# Nanobody variants against a Patescibacteria cupin

The target was a Cupin 2 conserved barrel domain-containing protein from the Patescibacteria group.

Target sequence: MEKLKFPWGELIIVSTTKELSVGMDIITPGSTPDEPGTYLKKGVAIYYVIDGKGLFQNKPIKRGDLIKIKAGQKMFLKNNSRKNLKILCVYLPPYDDANIGHKNQ

Starting nanobody, numbered sequentially: DVQLQESGGGLVQAGGSLRLSCAASGSISGIRALGWWRQAPGKEREFVARIGYHSGIKLADSVKGRFTISIDSAENTLALQMNRLKPEDTAVYYCFARRRGDYWGQGTQVTVSS

The two are predicted to dock like this:
């Protein structure tokens, strides 16, 4: 597994296949890997909260929560807690920057 | 806004090494990619390396095995370690960041002499 550092925390690349990519966001307190209005142009994503708590689209999330994200739906993670927020992220098809759009708020 | 400032360029002999740095500041939340492009005189800007969110690290074929890209998250600094430099690597190297759009640094000159 490859670990990548970002200003908002860490990203672990778990697996990438032709069909999907699996990674883990480790979001430090007060941080976010997103900006408002971010969405997938195509496909779906599944987020699973491994540990910690925070917000998804301003709604509380906690360890054990599962979030299904369809194309066109806004996605915005925020760690508003005092501990790291760990999210397992699955993207179908594999994550591609070209598949990310931004809506005005 | 994202502000990017490159450093570490200079003159180096072929076979030598340089390490470029890029400091990121401003609105850095939501950055999805950080990387390096380069432009030689009379040529179009070309991709060198990037670190993407869930897409990972990618290097241009021409630099694989010689260049390494990394981020120091404590200082929000992107680095490019360039080894076994060739005269063909001579270019202005630009740091870039992708958020909603692309943001570019002003560039740092790398000159590799024979």
């Amino acid at each position: 597994m490859e670990k990548l550092k970002f200003p908002w925390g860490e990203l672990i690349i778990v697996s990438t296949t032709k069909e999907l990519s699996v990674g883990m966001d480790i979001i430090t307190p007060g941080s976010t890997p997103d900006e408002p209005g971010t969405y997938l142009k195509k496909g779906v994503a599944i987020y699973y909260v491994i540990d910690g708590k925070g917000l998804f689209q301003n709604k509380p999330i906690k360890r054990g929560d599962l979030i299904k994200i369809k194309a066109g739906q806004k996605m915005f993670l925020k760690n508003n807690s005092r501990k790291n927020l760990k999210i397992l992220c699955v993207y179908l098809p594999p994550y591609d920057d070209a598949n990310i759009g931004h809506k005005n708020q | 806004d994202v502000q990017l400032q490159e450093s570490g360029g200079g003159l180096v002999q072929a076979g030598g090494s340089l390490r470029l740095s890029c400091a990121a500041s401003g609105s850095i939340s939501g950055i999805r990619a950080l990387g390096w492009w380069r432009q030689a005189p009379g040529k179009e800007r070309e991709f060198v390396a990037r670190i993407g969110y869930h897409s990972g690290i990618k290097l241009a074929d021409s630099v694989k095995g010689r260049f390494t890209i990394s981020i120091d998250s404590a200082e929000n600094t992107l680095a490019l370690q360039m080894n076994r430099l060739k005269p063909e690597d001579t270019a202005v190297y630009y740091c870039f960041a992708r958020r909603r759009g692309d943001y570019w640094g002003q560039g740092t000159q790398v000159t590799v002499s024979s």

All structures and binding effects here were predicted, and none was measured.

## CDR1 and the target's loops

R32→K, in the binder's CDR1, seemed not to matter for predicted binding. Lysine kept the salt bridge to target D34 and traded a hydrogen bond to target Y95 for one to the backbone of P33. The starting design remained the reference, the best design so far.

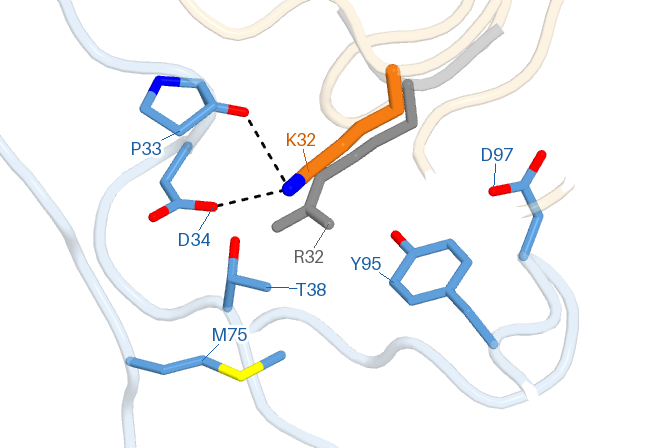
R32→K near target P33, D34 and Y95, with the old side chain gray, the new one orange and target residues blue. Throughout, dashed lines are the polar contacts of just the one model drawn; the text follows the consensus of the predictions, so the two can differ.

The R32→H variant had higher predicted affinity and became the reference. Histidine gave up the salt bridge, but hydrogen-bonded to target Y95 and H102 and lay against D97, I100 and H102. Binder R98 also paired with target D97. A compact polar ring may have suited this site better than a long cation.

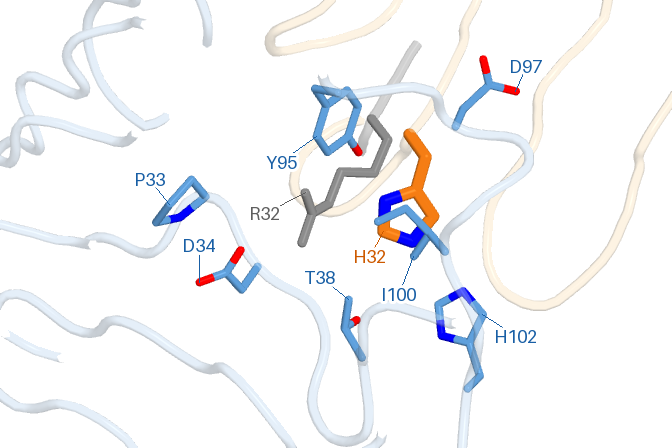
R32→H among target D34, Y95, D97, I100 and H102.

## CDR2 and the flanking CDRs

With I28→F, Y53→R and R98→K, one in each CDR, affinity was expected to fall. F28 still touched target P7. R53 formed salt bridges with target D25 and D34 but lost tyrosine's packing against W8 and L11, while K98 lost the salt bridge to target D97. The new charge pairs apparently did not cover these losses.

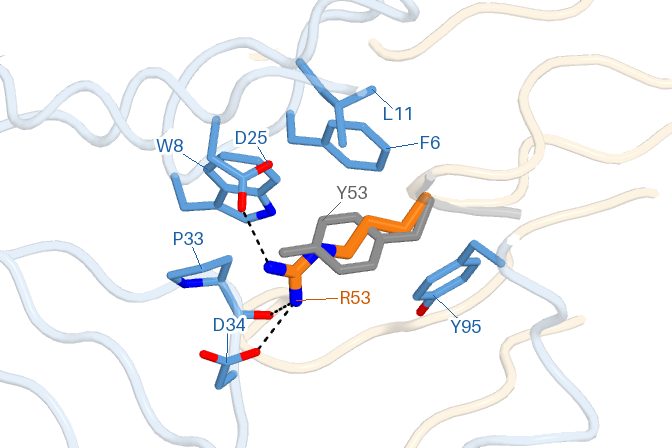
Y53→R beside target W8, L11, D25 and D34.

The variant combining H32→K, G56→L and R99→S was predicted to bind far less well, and no reliable complex emerged. It removed the histidine that bonded to target Y95 and H102, added bulk near target E2 and L4, and took away the charge paired with target E35. Any of these could have been responsible.

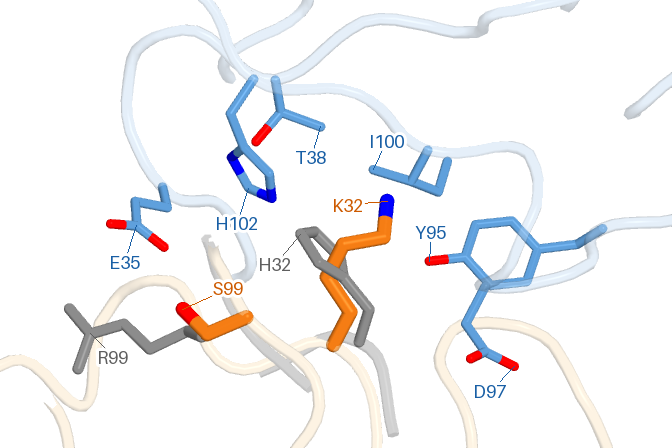
H32→K and R99→S laid onto the reference pose, near target E35, Y95 and H102.

Y53→I with R100→N seemed to hurt predicted binding badly, leaving the binder's placement uncertain. Isoleucine lacked the ring that had rested on target W8 and L11 and the hydroxyl that had bonded to D25. In CDR3, asparagine could not replace arginine's salt bridge to target E35.

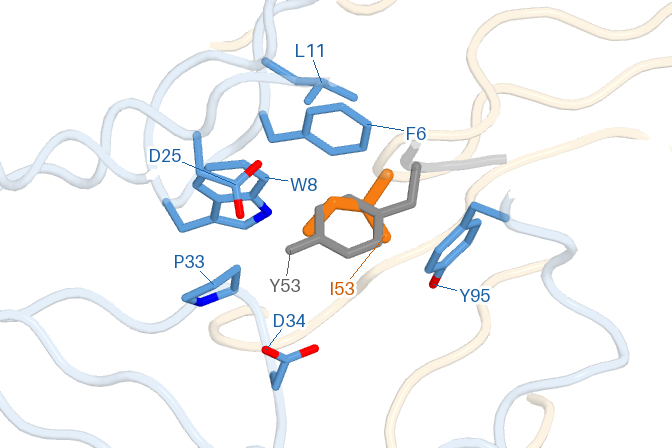
Y53→I near target W8, L11, D25 and Y95.

For H54→Q with S55→G, both in CDR2, computed affinity was far below the reference's, again without a dependable structure. H54 had nestled among target L11, G23, C89, Y91 and Y95 and bonded to D25, while S55 had touched target Y95. Losing the ring or loosening the loop might have been costly.

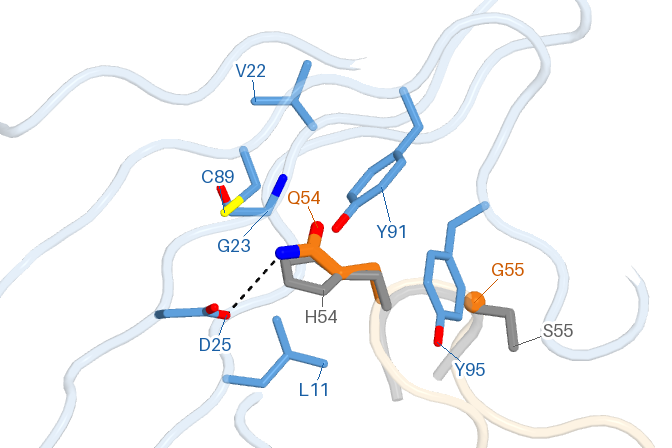
H54→Q and S55→G near target L11, D25, Y91 and Y95.

When the binder carried I28→T, R98→E and R99→G, predicted affinity fell steeply and the binding mode was unresolved. Residue 28 had rested on target P7, and the arginines had paired with target D97 and E35. Stripping positive charge from CDR3 and placing an acid near D97 was a plausible cause, though not an isolated one.

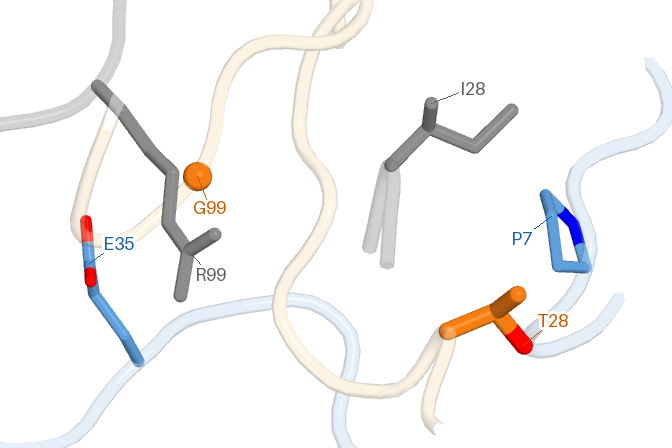
I28→T and R99→G with target P7 and E35.

## CDR2 against the target's strands

The variant with G52→Q, H54→F and S55→K was modelled to bind more tightly and became the reference. Q52 added a hydrogen bond to target D97, whereas K55 only grazed Y95 and D96. F54 gave up the bond to target D25 but extended its packing to I13, S21 and V22, suggesting a good fit to a largely nonpolar pocket. Binder G30 and I31 also gained backbone hydrogen bonds to target T32 and W8, respectively.

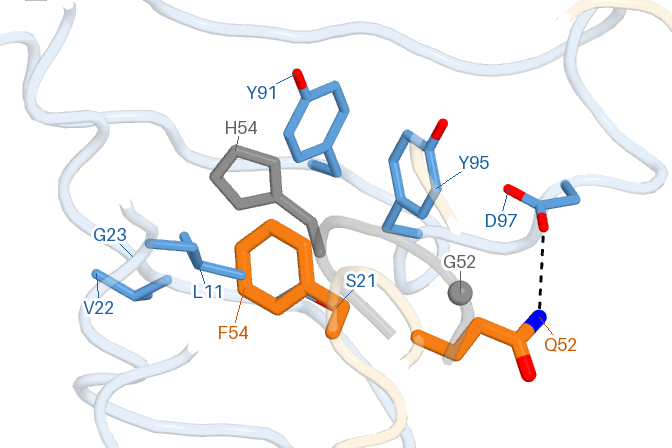
H54→F and G52→Q with target L11, S21, V22, Y91, Y95 and D97.

G56→R with I57→L appeared to weaken predicted binding. R56 touched target E2 without forming a salt bridge, and L57 kept the backbone hydrogen bond to E2. Farther away, binder H32 lost its bonds to target P33 and Y95, so the cost may have been indirect.

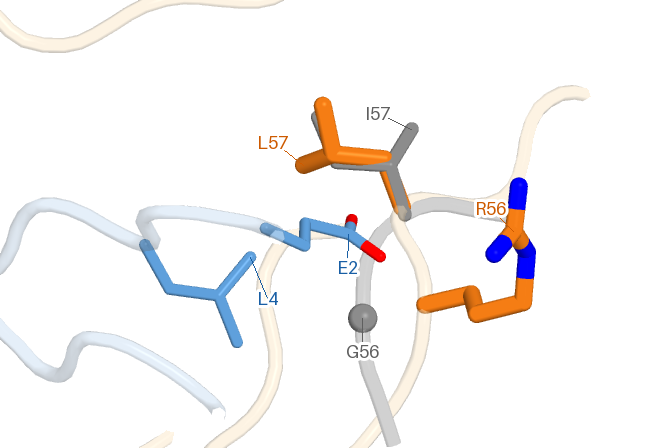
G56→R and I57→L beside target E2 and L4.

Reverting one position, F54→H, gave lower computed affinity than the reference. Histidine still met target L11, Y91 and Y95, but lost I13, S21, V22, G23 and C89 and did not recover its earlier bond to D25. This isolated a contribution from phenylalanine, whose larger, nonpolar ring probably filled the pocket better.

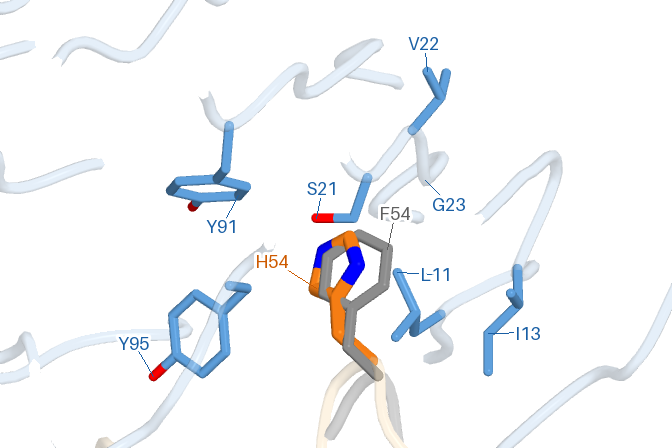
F54→H among target L11, I13, S21, V22, G23, Y91 and Y95.

With Y53→V alone, affinity was expected to drop sharply. Valine retained contact with target F6, L11 and Y95 but lost W8 and the hydrogen bond to D25. Binder H32 also lost its bonds to target P33 and Y95. A small hydrophobic side chain seemed unable to substitute for tyrosine's reach and hydroxyl.

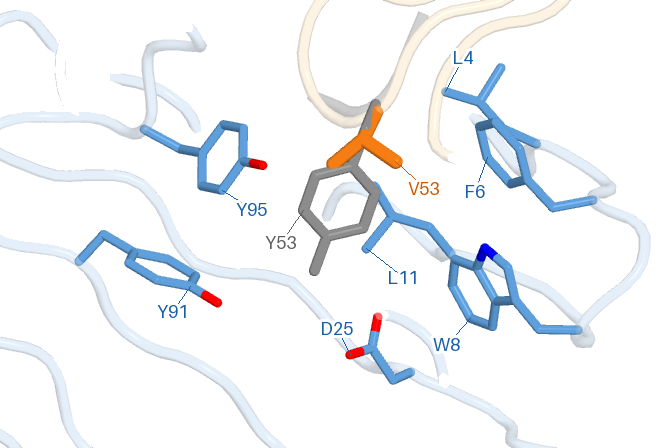
Y53→V near target F6, W8, L11, D25 and Y95.

The variant restoring starting residues through H32→R, F54→H and K55→S was predicted to bind far more weakly. R32 regained its salt bridge to target D34, but H54 again covered less of the pocket despite bonding to target S21, and S55 merely brushed target I13. The loss exceeded that of F54→H alone, suggesting that at least one other reversion contributed.

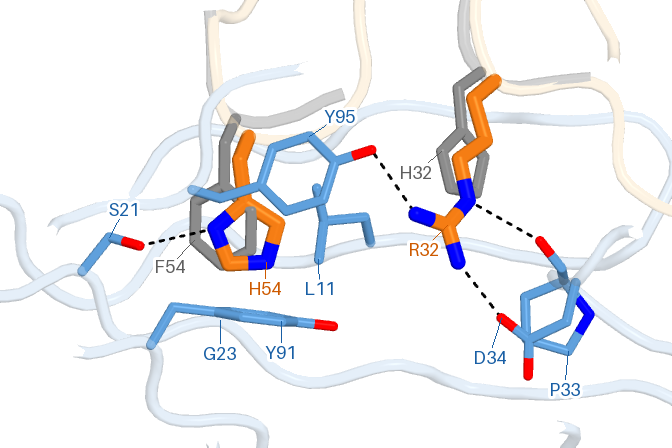
F54→H and H32→R with target L11, S21, D34, Y91 and Y95.

## Around the aromatic pocket

G30→E, Q52→P and R100→M together seemed very harmful to predicted binding, and yielded no trustworthy complex. Glutamate added bulk and charge where glycine had bonded backbone to backbone with target T32, close to the acidic D34 and E35. Proline removed the side chain that bonded to target D97, and methionine removed a positive charge beside target E35 and H102. Their effects could not be separated.

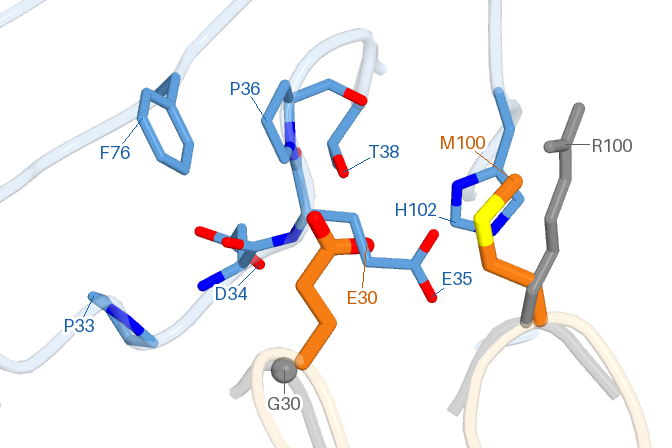
G30→E and R100→M laid onto the reference pose, near target D34, E35 and H102.

For Y53→H with R98→Y, computed affinity was much lower than the reference's. H53 kept the packing against target F6, W8, L11 and Y95, but hydrogen-bonded to Y95 instead of D25. Y98 lay against target D97, and binder F54 lost touch with target I13 and C89. As with valine, losing tyrosine's bond to D25 may have mattered, although Y98 could have shared the blame.

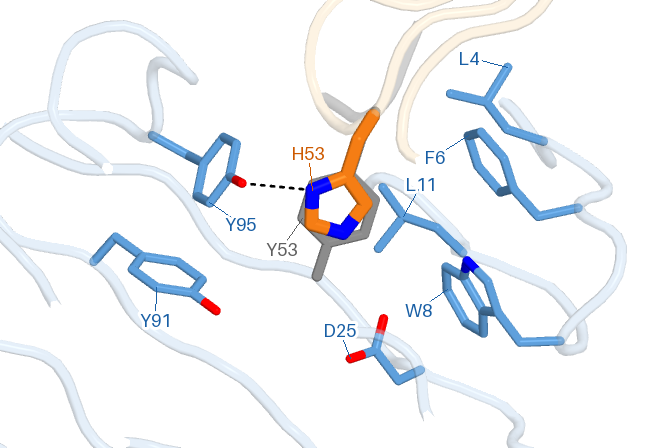
Y53→H among target F6, W8, L11, D25 and Y95.

With Q52→L, K55→R and I57→E in CDR2, predicted affinity fell a long way, and the binder could not be placed with confidence. Leucine could not reproduce glutamine's bond to target D97, and E57 brought an acid close to target E2. R55 preserved the charge near target D96, though with more bulk.

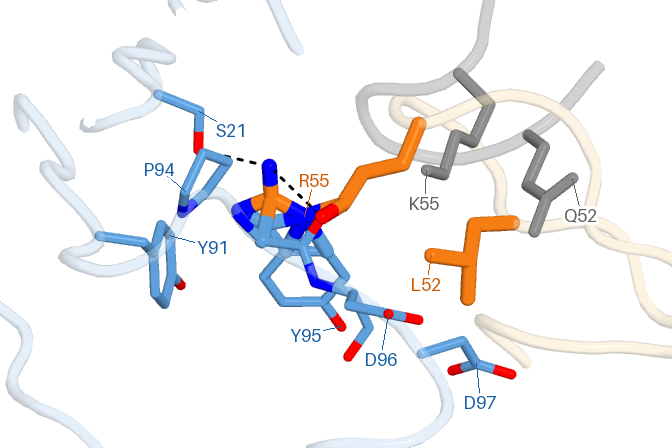
Q52→L and K55→R near target Y95, D96 and D97.

The variant with I28→T and S29→D in CDR1 was modelled to bind more strongly and became the reference. T28 stayed against target P7, while D29 replaced serine's hydrogen bond to target T32 with simple packing. These contacts did not explain the gain. It did suggest that I28→T had not been the main problem when combined with R98→E and R99→G.

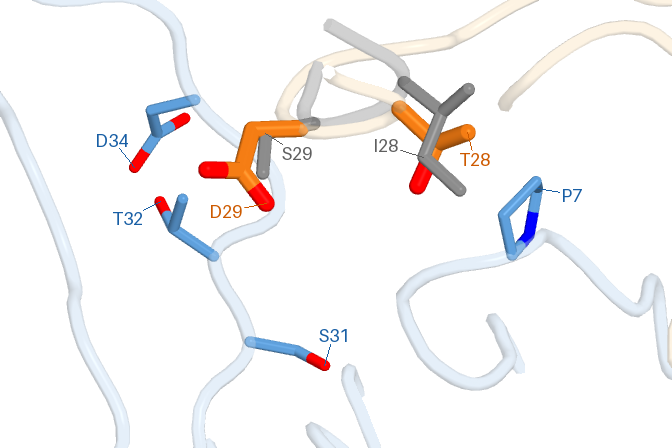
I28→T and S29→D beside target P7, S31 and T32.

F54→W with G56→I appeared to damage predicted binding severely. Tryptophan touched the same target residues as phenylalanine, and I56 only skimmed target E2. Binder K55 lost a salt bridge to target D96 that was present in the current reference. The added bulk may have displaced CDR2, but neither mutation was tested alone.

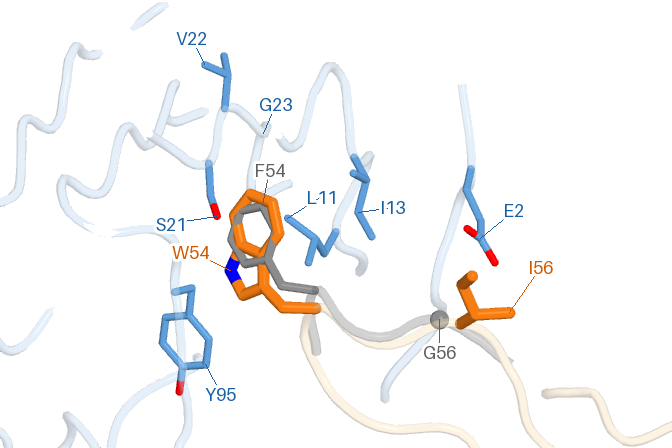
F54→W and G56→I with target E2, L11, I13, V22 and Y95.

The R100→K variant had about the same computed affinity, so the reference was retained. Lysine stayed against target H102 but lost the backbone hydrogen bond with E35. That bond seemed dispensable, at least with the positive charge preserved.

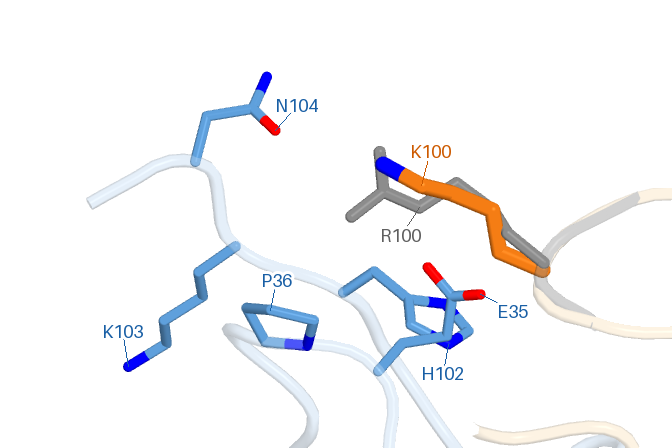
R100→K near target E35 and H102.

## The whole interface

The best design carried I28→T, S29→D, R32→H, G52→Q, H54→F and S55→K. It was predicted to bind far better than the starting nanobody, with a confidently modelled interface.

Final sequence: DVQLQESGGGLVQAGGSLRLSCAASGSTDGIHALGWWRQAPGKEREFVARIQYFKGIKLADSVKGRFTISIDSAENTLALQMNRLKPEDTAVYYCFARRRGDYWGQGTQVTVSS

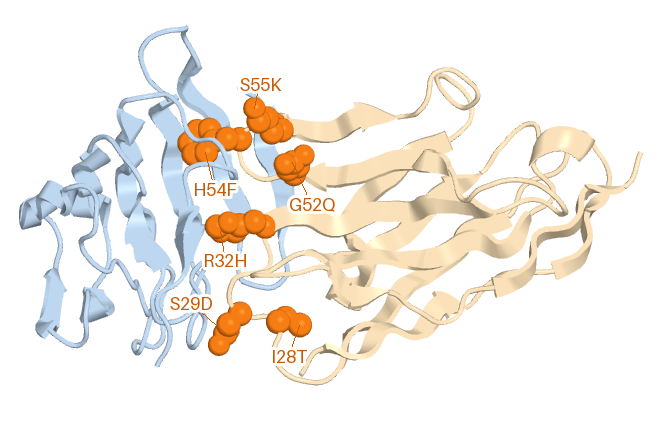
The final complex, with the target pale blue, the binder pale orange and side chains that differ from the start as orange spheres.

The predictions favored an aromatic pair in the binder's CDR2. Position 53 suited tyrosine, packing against target F6, W8, L11 and Y95 while bonding to D25. Position 54 suited phenylalanine, in the pocket lined by target L11, I13, S21, V22, G23, Y91 and Y95. In CDR1, histidine at 32 was preferred to arginine and bonded to target P33 and Y95. These preferences had the support of single mutations.

On less direct evidence, the predictions favored polar or basic partners for the target's acidic loops: binder Q52 for D97, K55 for D96 and R99 for E35, with either arginine or lysine at 100. Binder T28 and D29 were favored as a pair, and G30 and I31 supplied backbone hydrogen bonds.

The changes to avoid were replacing binder Y53 or F54 and, judging only from combined mutations, enlarging G30 or G56 or removing positive charge from CDR3. Extra salt bridges did not reliably improve predicted binding when aromatic packing was lost.